The target, a glutaredoxin family protein from Enterococcaceae: MSKDSKVIVFSKAGCGQCFGAKMFLKQHNIPFEEIDIEASDENRKNFDQYGFDSLPVIVSPVIEPFSGFRPSNLQEIKEGMIS

The starting design, a 94-residue minibinder: GKEEEKEEVLKFIESLKKTEKAWVEDIDELFRRYGVSKEKAEEMKEFIKELFDEKIPEAEEKVEKGEMTQKEVKEVFSKVFPVIWDRIEKIIKS

Here is the predicted structure of the unmutated complex.
Amino acid sequence: MSKDSKVIVFSKAGCGQCFGAKMFLKQHNIPFEEIDIEASDENRKNFDQYGFDSLPVIVSPVIEPFSGFRPSNLQEIKEGMIS
Amino acid sequence: GKEEEKEEVLKFIESLKKTEKAWVEDIDELFRRYGVSKEKAEEMKEFIKELFDEKIPEAEEKVEKGEMTQKEVKEVFSKVFPVIWDRIEKIIKS
Repeated sequence: MSKDSKVIVFSKAGCGQCFGAKMFLKQHNIPFEEIDIEASDENRKNFDQYGFDSLPVIVSPVIEPFSGFRPSNLQEIKEGMIS
Repeated sequence: GKEEEKEEVLKFIESLKKTEKAWVEDIDELFRRYGVSKEKAEEMKEFIKELFDEKIPEAEEKVEKGEMTQKEVKEVFSKVFPVIWDRIEKIIKS
């Protein structure tokens, strides 16, 4: 099994930037796993290890992890995952 | 209660305003990467702003009246976001 083949979105309820990122991924049929940082201590610890202080945090096989809604990064992920 | 639910929906809408700002701020970088002119970047920023300026106040008013849920706000914006992305993709492909 390869961790390199999917996108991970760290999120929480009420996060509009998280919603925007997920909408992009869904629109382009890019499979992703959503991790709600408020659902468990384990999810929070996973989030914390990336060292960001804001949401969403997006992890992918295409570019380095980043935080926030970033159209340029999302477009790059799409091109790397689809092509 | 119902007042707390309304406040949560309004907070989500505020978070969508931050999403609009993030989109507008990143358009220059996105279009620079694809060799798109500064003029087209400004046009795209205005398009994004106009869509949000239309939809956000409508949603806020309905939520204040108890006429719109978070799910319904998400449905509205699930239609707004693809329109913006489709236009961006047409521009960067041209």

The site joined two stretches of the target, Gly14 to His28 and Phe69 to Glu79. The binder's first helix ran from target Gly16, across Phe69 and Pro71, to the acidic Glu76 and Glu79. Its third helix lay along target Phe19, Met23, Phe24, Gln27 and His28. All structures and outcomes here were computed, and none was measured in an experiment. Each design was made from the best one so far, the incumbent, and compared with it.

## Design 1: Arg33 and Phe77

With tyrosine in place of Arg33 and leucine in place of Phe77 in the binder, computed binding went down sharply. Arg33 had formed a salt bridge with target Glu76 and a hydrogen bond to the backbone of target Ser72, whereas tyrosine found no lasting partner. Binder Thr19 also lost its hydrogen bonds to the target backbone. Position 77 only grazed target Phe19 either way, so losing the long, positive arginine was the likelier cause, although the substitutions were not separated.

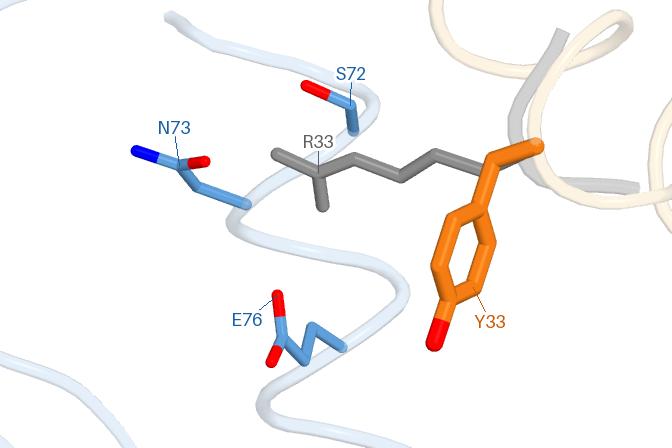
Tyrosine (new side chain, orange) in place of binder Arg33 (old side chain, gray), with target Ser72, Asn73 and Glu76 in blue. Throughout, dashed lines are the polar contacts of just the one model drawn; some don't hold up in repeat predictions, and the text doesn't count them.

## Design 2: Tyr34

Isoleucine in place of binder Tyr34 sent computed binding down. The tyrosine had rested against target Gln75 and hydrogen-bonded to target Glu79, and isoleucine held neither. Its short hydrocarbon side chain cannot donate a hydrogen bond, which probably made it a poor match for this polar patch.

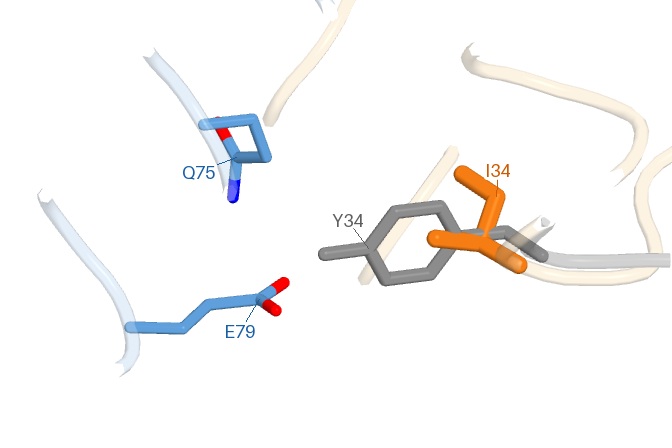
Isoleucine in place of binder Tyr34, with target Gln75 and Glu79.

## Design 3: Leu16

Alanine in place of binder Leu16 lowered computed binding. Alanine still touched target Gly16, but binder Thr19, a helical turn away, lost its hydrogen bonds to the backbone of target Gly16 and Gln17. The bulk of leucine may have held the helix where those bonds could form.

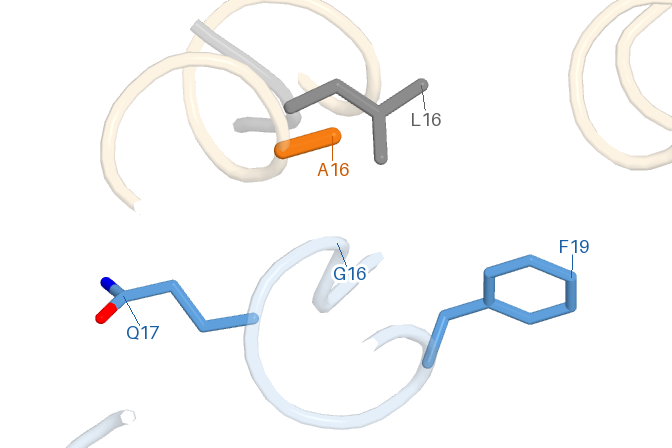
Alanine in place of binder Leu16, near target Gly16, Gln17 and Phe19.

## Design 4: Glu89

With proline in place of binder Glu89, computed binding fell. A salt bridge to target Lys78 and a hydrogen bond to target His28 disappeared, and binder Ile92 came away from target Gln75. Proline also lacks the amide hydrogen that a helical backbone uses, so distortion of the third helix may have mattered more than the missing side-chain contacts.

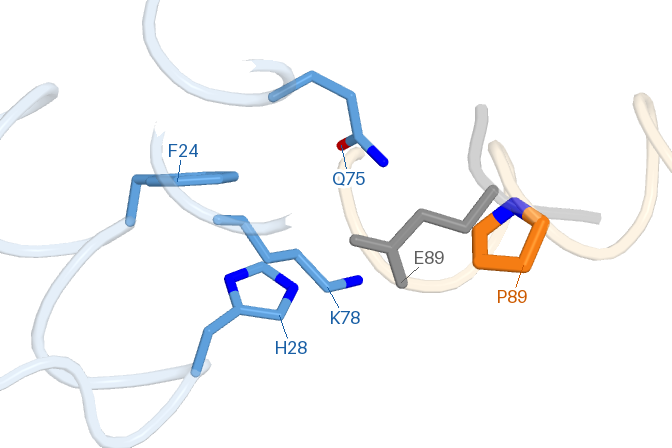
Proline in place of binder Glu89, with target Phe24, His28, Gln75 and Lys78.

## Design 5: Trp23

Phenylalanine in place of binder Trp23 raised computed binding, and this design became the incumbent. Either ring lay against target Phe69 and Pro71, a hydrophobic surface suited to an aromatic partner. Elsewhere, binder Thr19 gained packing against target Gly16, while binder Ile92 lost touch with target Gln75. The smaller ring may have let the first helix settle more closely.

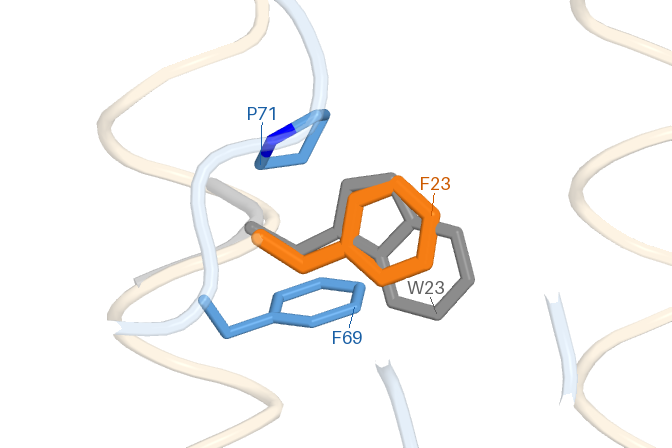
Phenylalanine in place of binder Trp23, beside target Phe69 and Pro71.

## Design 6: Lys74 and Lys93

Glutamate in place of Lys74 and asparagine in place of Lys93 left the binder's computed binding about level, and the incumbent stayed. Position 74 leaned on target Phe19 with either charge, suggesting that the contact depended on the side chain's carbon stem. Position 93 had no regular contact with the target before or after.

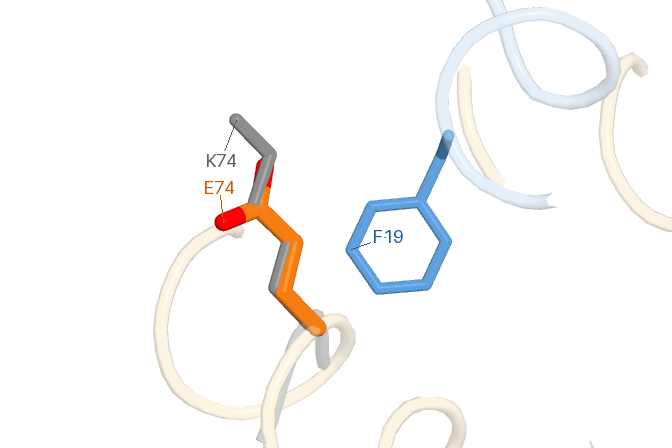
Glutamate in place of binder Lys74, beside target Phe19.

## Design 7: Ser15

With asparagine in place of binder Ser15, computed binding went down. Serine had hydrogen-bonded to the backbone of target Gly16. Asparagine kept that bond, reached the backbone of target Gln17, and pressed against target Cys15 and Gly16, but binder Thr19 lost its packing on that glycine. The contacts alone did not explain the drop, though the larger side chain may have crowded a close approach.

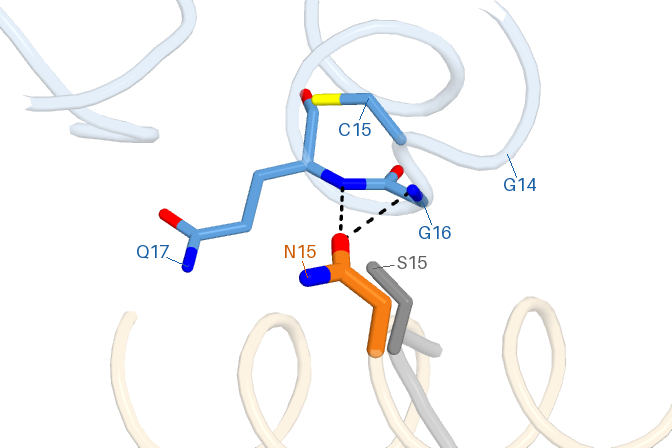
Asparagine in place of binder Ser15, with target Gly14, Cys15, Gly16 and Gln17.

## Design 8: Phe12 and Phe77

Tyrosines in place of binder Phe12 and Phe77 brought computed binding down. Phe12 had covered target Gly14, Cys15, Gly16 and Phe19, and its replacement retained only Gly14. Position 77 still just brushed target Phe19. The added hydroxyl at position 12 plausibly displaced the ring from a snug seat, but a contribution from position 77 could not be excluded.

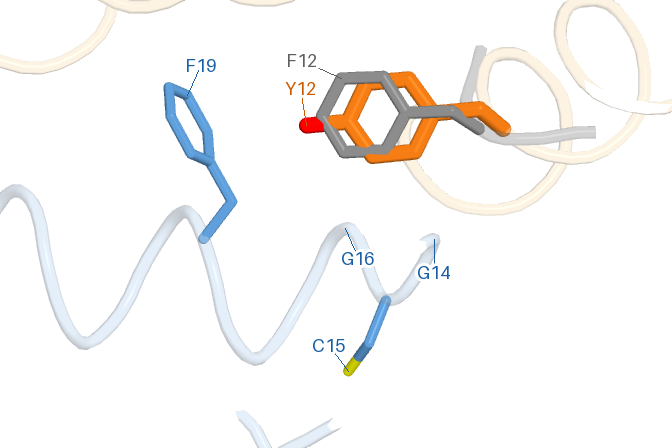
Tyrosine in place of binder Phe12, with target Gly14, Cys15, Gly16 and Phe19.

## Design 9: Leu16 and Phe23

Valine in place of binder Leu16, together with leucine in place of Phe23, drove computed binding far down. Valine scarcely reached target Gly16, and binder Thr19 stopped packing there. Leucine at position 23 still met target Phe69 and Pro71, although without an aromatic face. The result agreed with the earlier cost of shortening Leu16, but either substitution could have contributed.

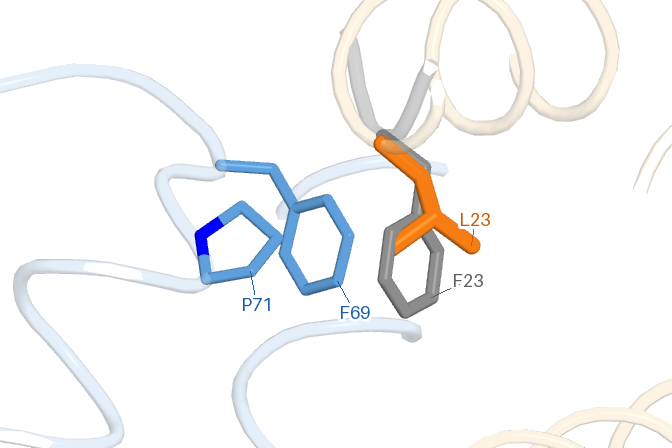
Leucine in place of binder Phe23, beside target Phe69 and Pro71.

## Design 10: Tyr34 and Pro82

With glutamine in place of binder Tyr34 and alanine in place of Pro82, computed binding went up. Both substitutions joined Phe23 in the new incumbent. Glutamine gave up the tyrosine's packing but, unlike isoleucine, preserved the hydrogen bond to target Glu79. Where proline had rested on target Gln27, alanine hydrogen-bonded to it through the binder backbone.

Binder Ser15 also gained a bond to the backbone of target Gly14, while binder Glu89 let go of target His28. A flexible hydrogen-bond donor at position 34 and a more regular helix at position 82 were both plausible benefits, and neither was tested alone.

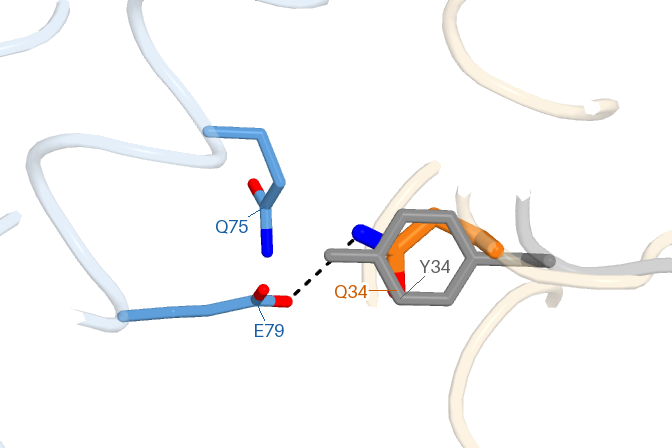
Glutamine in place of binder Tyr34, with target Gln75 and Glu79.

## Design 11: Lys21 and Asp86

Arginine in place of binder Lys21 and alanine in place of Asp86 made little difference to computed binding, so neither was kept. Position 21 had no settled target partner in either form. Alanine removed the aspartate's hydrogen bond to target Gln27, which suggested that this bond was dispensable.

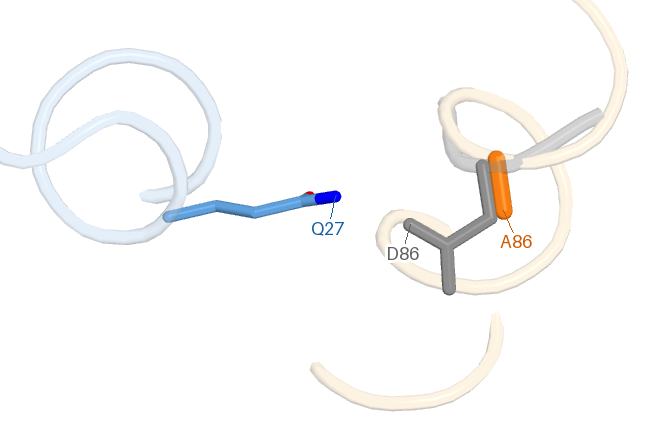
Alanine in place of binder Asp86, near target Gln27.

## Design 12: Asp28

With proline in place of binder Asp28, computed binding held about steady and the incumbent remained. Neither residue engaged the target, though binder Phe12 lost its contact with target Gly16. Proline often disturbs a helix, and the contacts did not show why it was tolerated here.

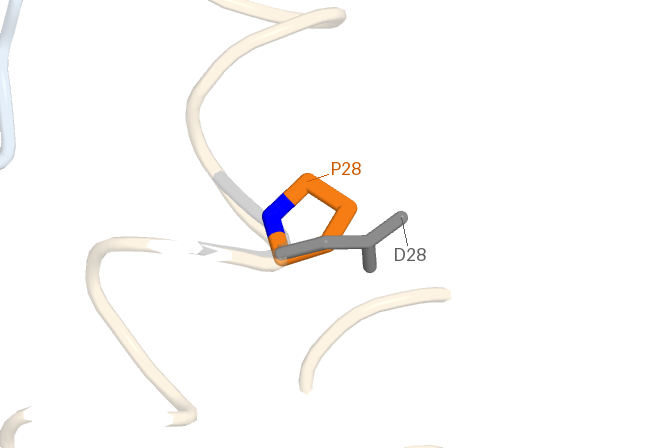
Proline in place of binder Asp28, with no target residue close enough to draw.

## Design 13: Asp86 and Glu89

Alanine in place of binder Asp86 and aspartate in place of Glu89 left computed binding essentially unchanged, and were not carried forward. Position 86 again lost its hydrogen bond to target Gln27. The shorter acid at position 89 kept the salt bridge to target Lys78 and added packing and a hydrogen bond with target His28. The changes may have cancelled, or these contacts may all have counted for little.

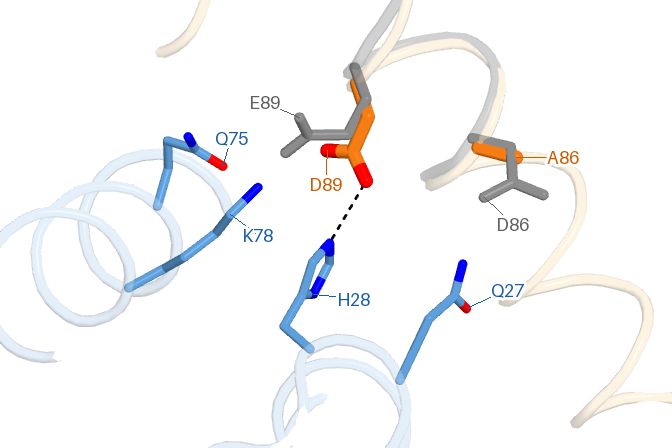
Aspartate in place of binder Glu89 and alanine in place of Asp86, with target Gln27, His28, Gln75 and Lys78.

## Design 14: Thr19 and Leu30

With histidine in place of binder Thr19 and glutamine in place of Leu30, computed binding dropped steeply. The binder could not be placed reliably on the target, so the new contacts were unknown. Thr19 had hydrogen-bonded to the backbone of target Gly16 and Gln17 while touching target Phe69, and Leu30 had lain against target Pro71, Ser72 and Gln75. A bulky ring at the first position, a polar amide at the second, or both could have unseated the helix.

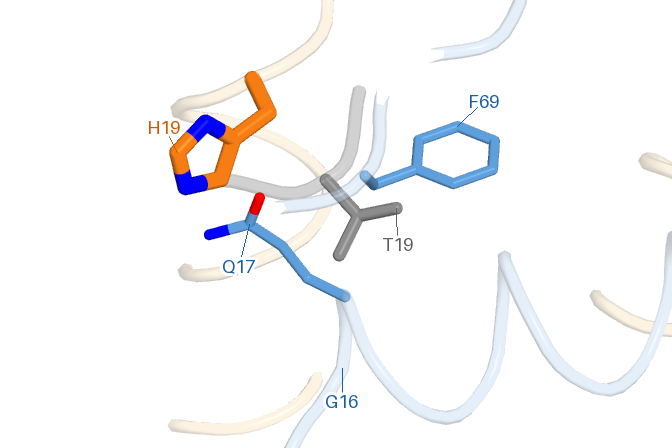
Histidine in place of binder Thr19, with target Gly16, Gln17 and Phe69.

## Design 15: Leu30

Phenylalanine in place of binder Leu30 took computed binding down. Like leucine, the ring met target Pro71, Ser72 and Gln75. However, binder Glu29 left target Ser72, binder Arg33 lost a hydrogen bond to target Asn73, and binder Ser78 left target Met23. The extra bulk may have wedged the surfaces apart.

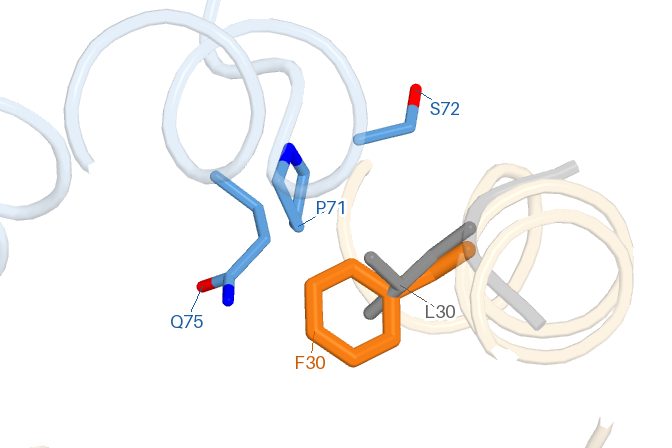
Phenylalanine in place of binder Leu30, with target Pro71, Ser72 and Gln75.

## Design 16: Lys21

Arginine in place of binder Lys21, this time alone, hardly moved computed binding and was not adopted. The substitution conserved a positive charge at a position with no persistent target contact, which probably explained the indifference.

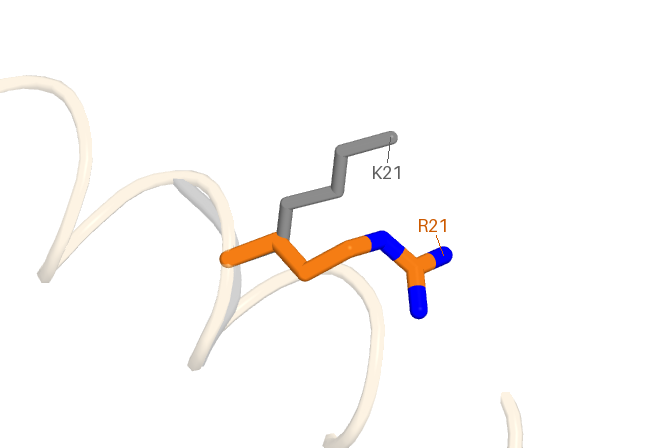
Arginine in place of binder Lys21, with no target residue near enough to show.

## Design 17: Glu89

With threonine in place of binder Glu89, computed binding stayed about the same, and the incumbent stood. The salt bridge to target Lys78 was gone, and threonine only skimmed that lysine and target His28, while binder Ile92 regained target Gln75. The bridge therefore seemed optional, supporting the inference that proline's earlier cost at this position came from the backbone.

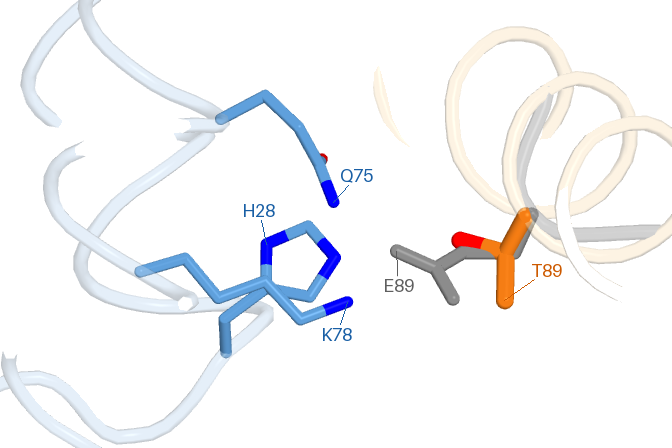
Threonine in place of binder Glu89, with target His28, Gln75 and Lys78.

## The overall best and what the predictions favored

Design 10 was the best overall, with higher computed binding than the start. It carried phenylalanine in place of Trp23, glutamine in place of Tyr34 and alanine in place of Pro82.

Its sequence: GKEEEKEEVLKFIESLKKTEKAFVEDIDELFRRQGVSKEKAEEMKEFIKELFDEKIPEAEEKVEKGEMTQKEVKEVFSKVFAVIWDRIEKIIKS

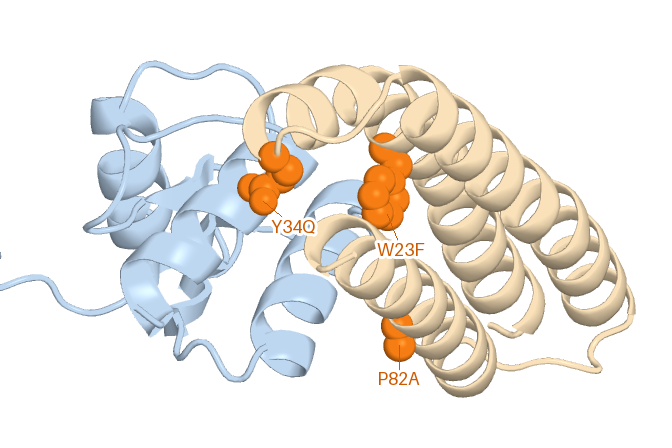
The whole final complex, with the target pale blue, the binder pale orange and the substituted Phe23, Gln34 and Ala82 side chains as orange spheres.

The predictions favored a closely fitted first helix. Against target Gly14 to Gln17, that meant an unhydroxylated ring at binder position 12, a small hydrogen-bonding serine at 15, a full-length leucine at 16 and a compact threonine at 19. Over target Phe69 to Gln75, it meant phenylalanine at binder position 23 and leucine at 30, with the untested Asp26 bonding to target Ser72. Target Glu76 and Glu79 appeared best served by a positive arginine at binder position 33 and a hydrogen-bond donor at 34. The preferences at 12, 19 and 33, and for Gln34 and Ala82, rested on paired substitutions and were less certain.

On the binder's third helix, Phe81 and Trp85 covered target Phe19, Met23 and Phe24 but were never varied, while positions 74, 86 and 89 tolerated changes in charge. The predictions argued against proline at binder position 89, a shorter side chain at 16, a larger one at 15 or 30, and a hydrocarbon at 34 that left target Glu79 without its hydrogen bond.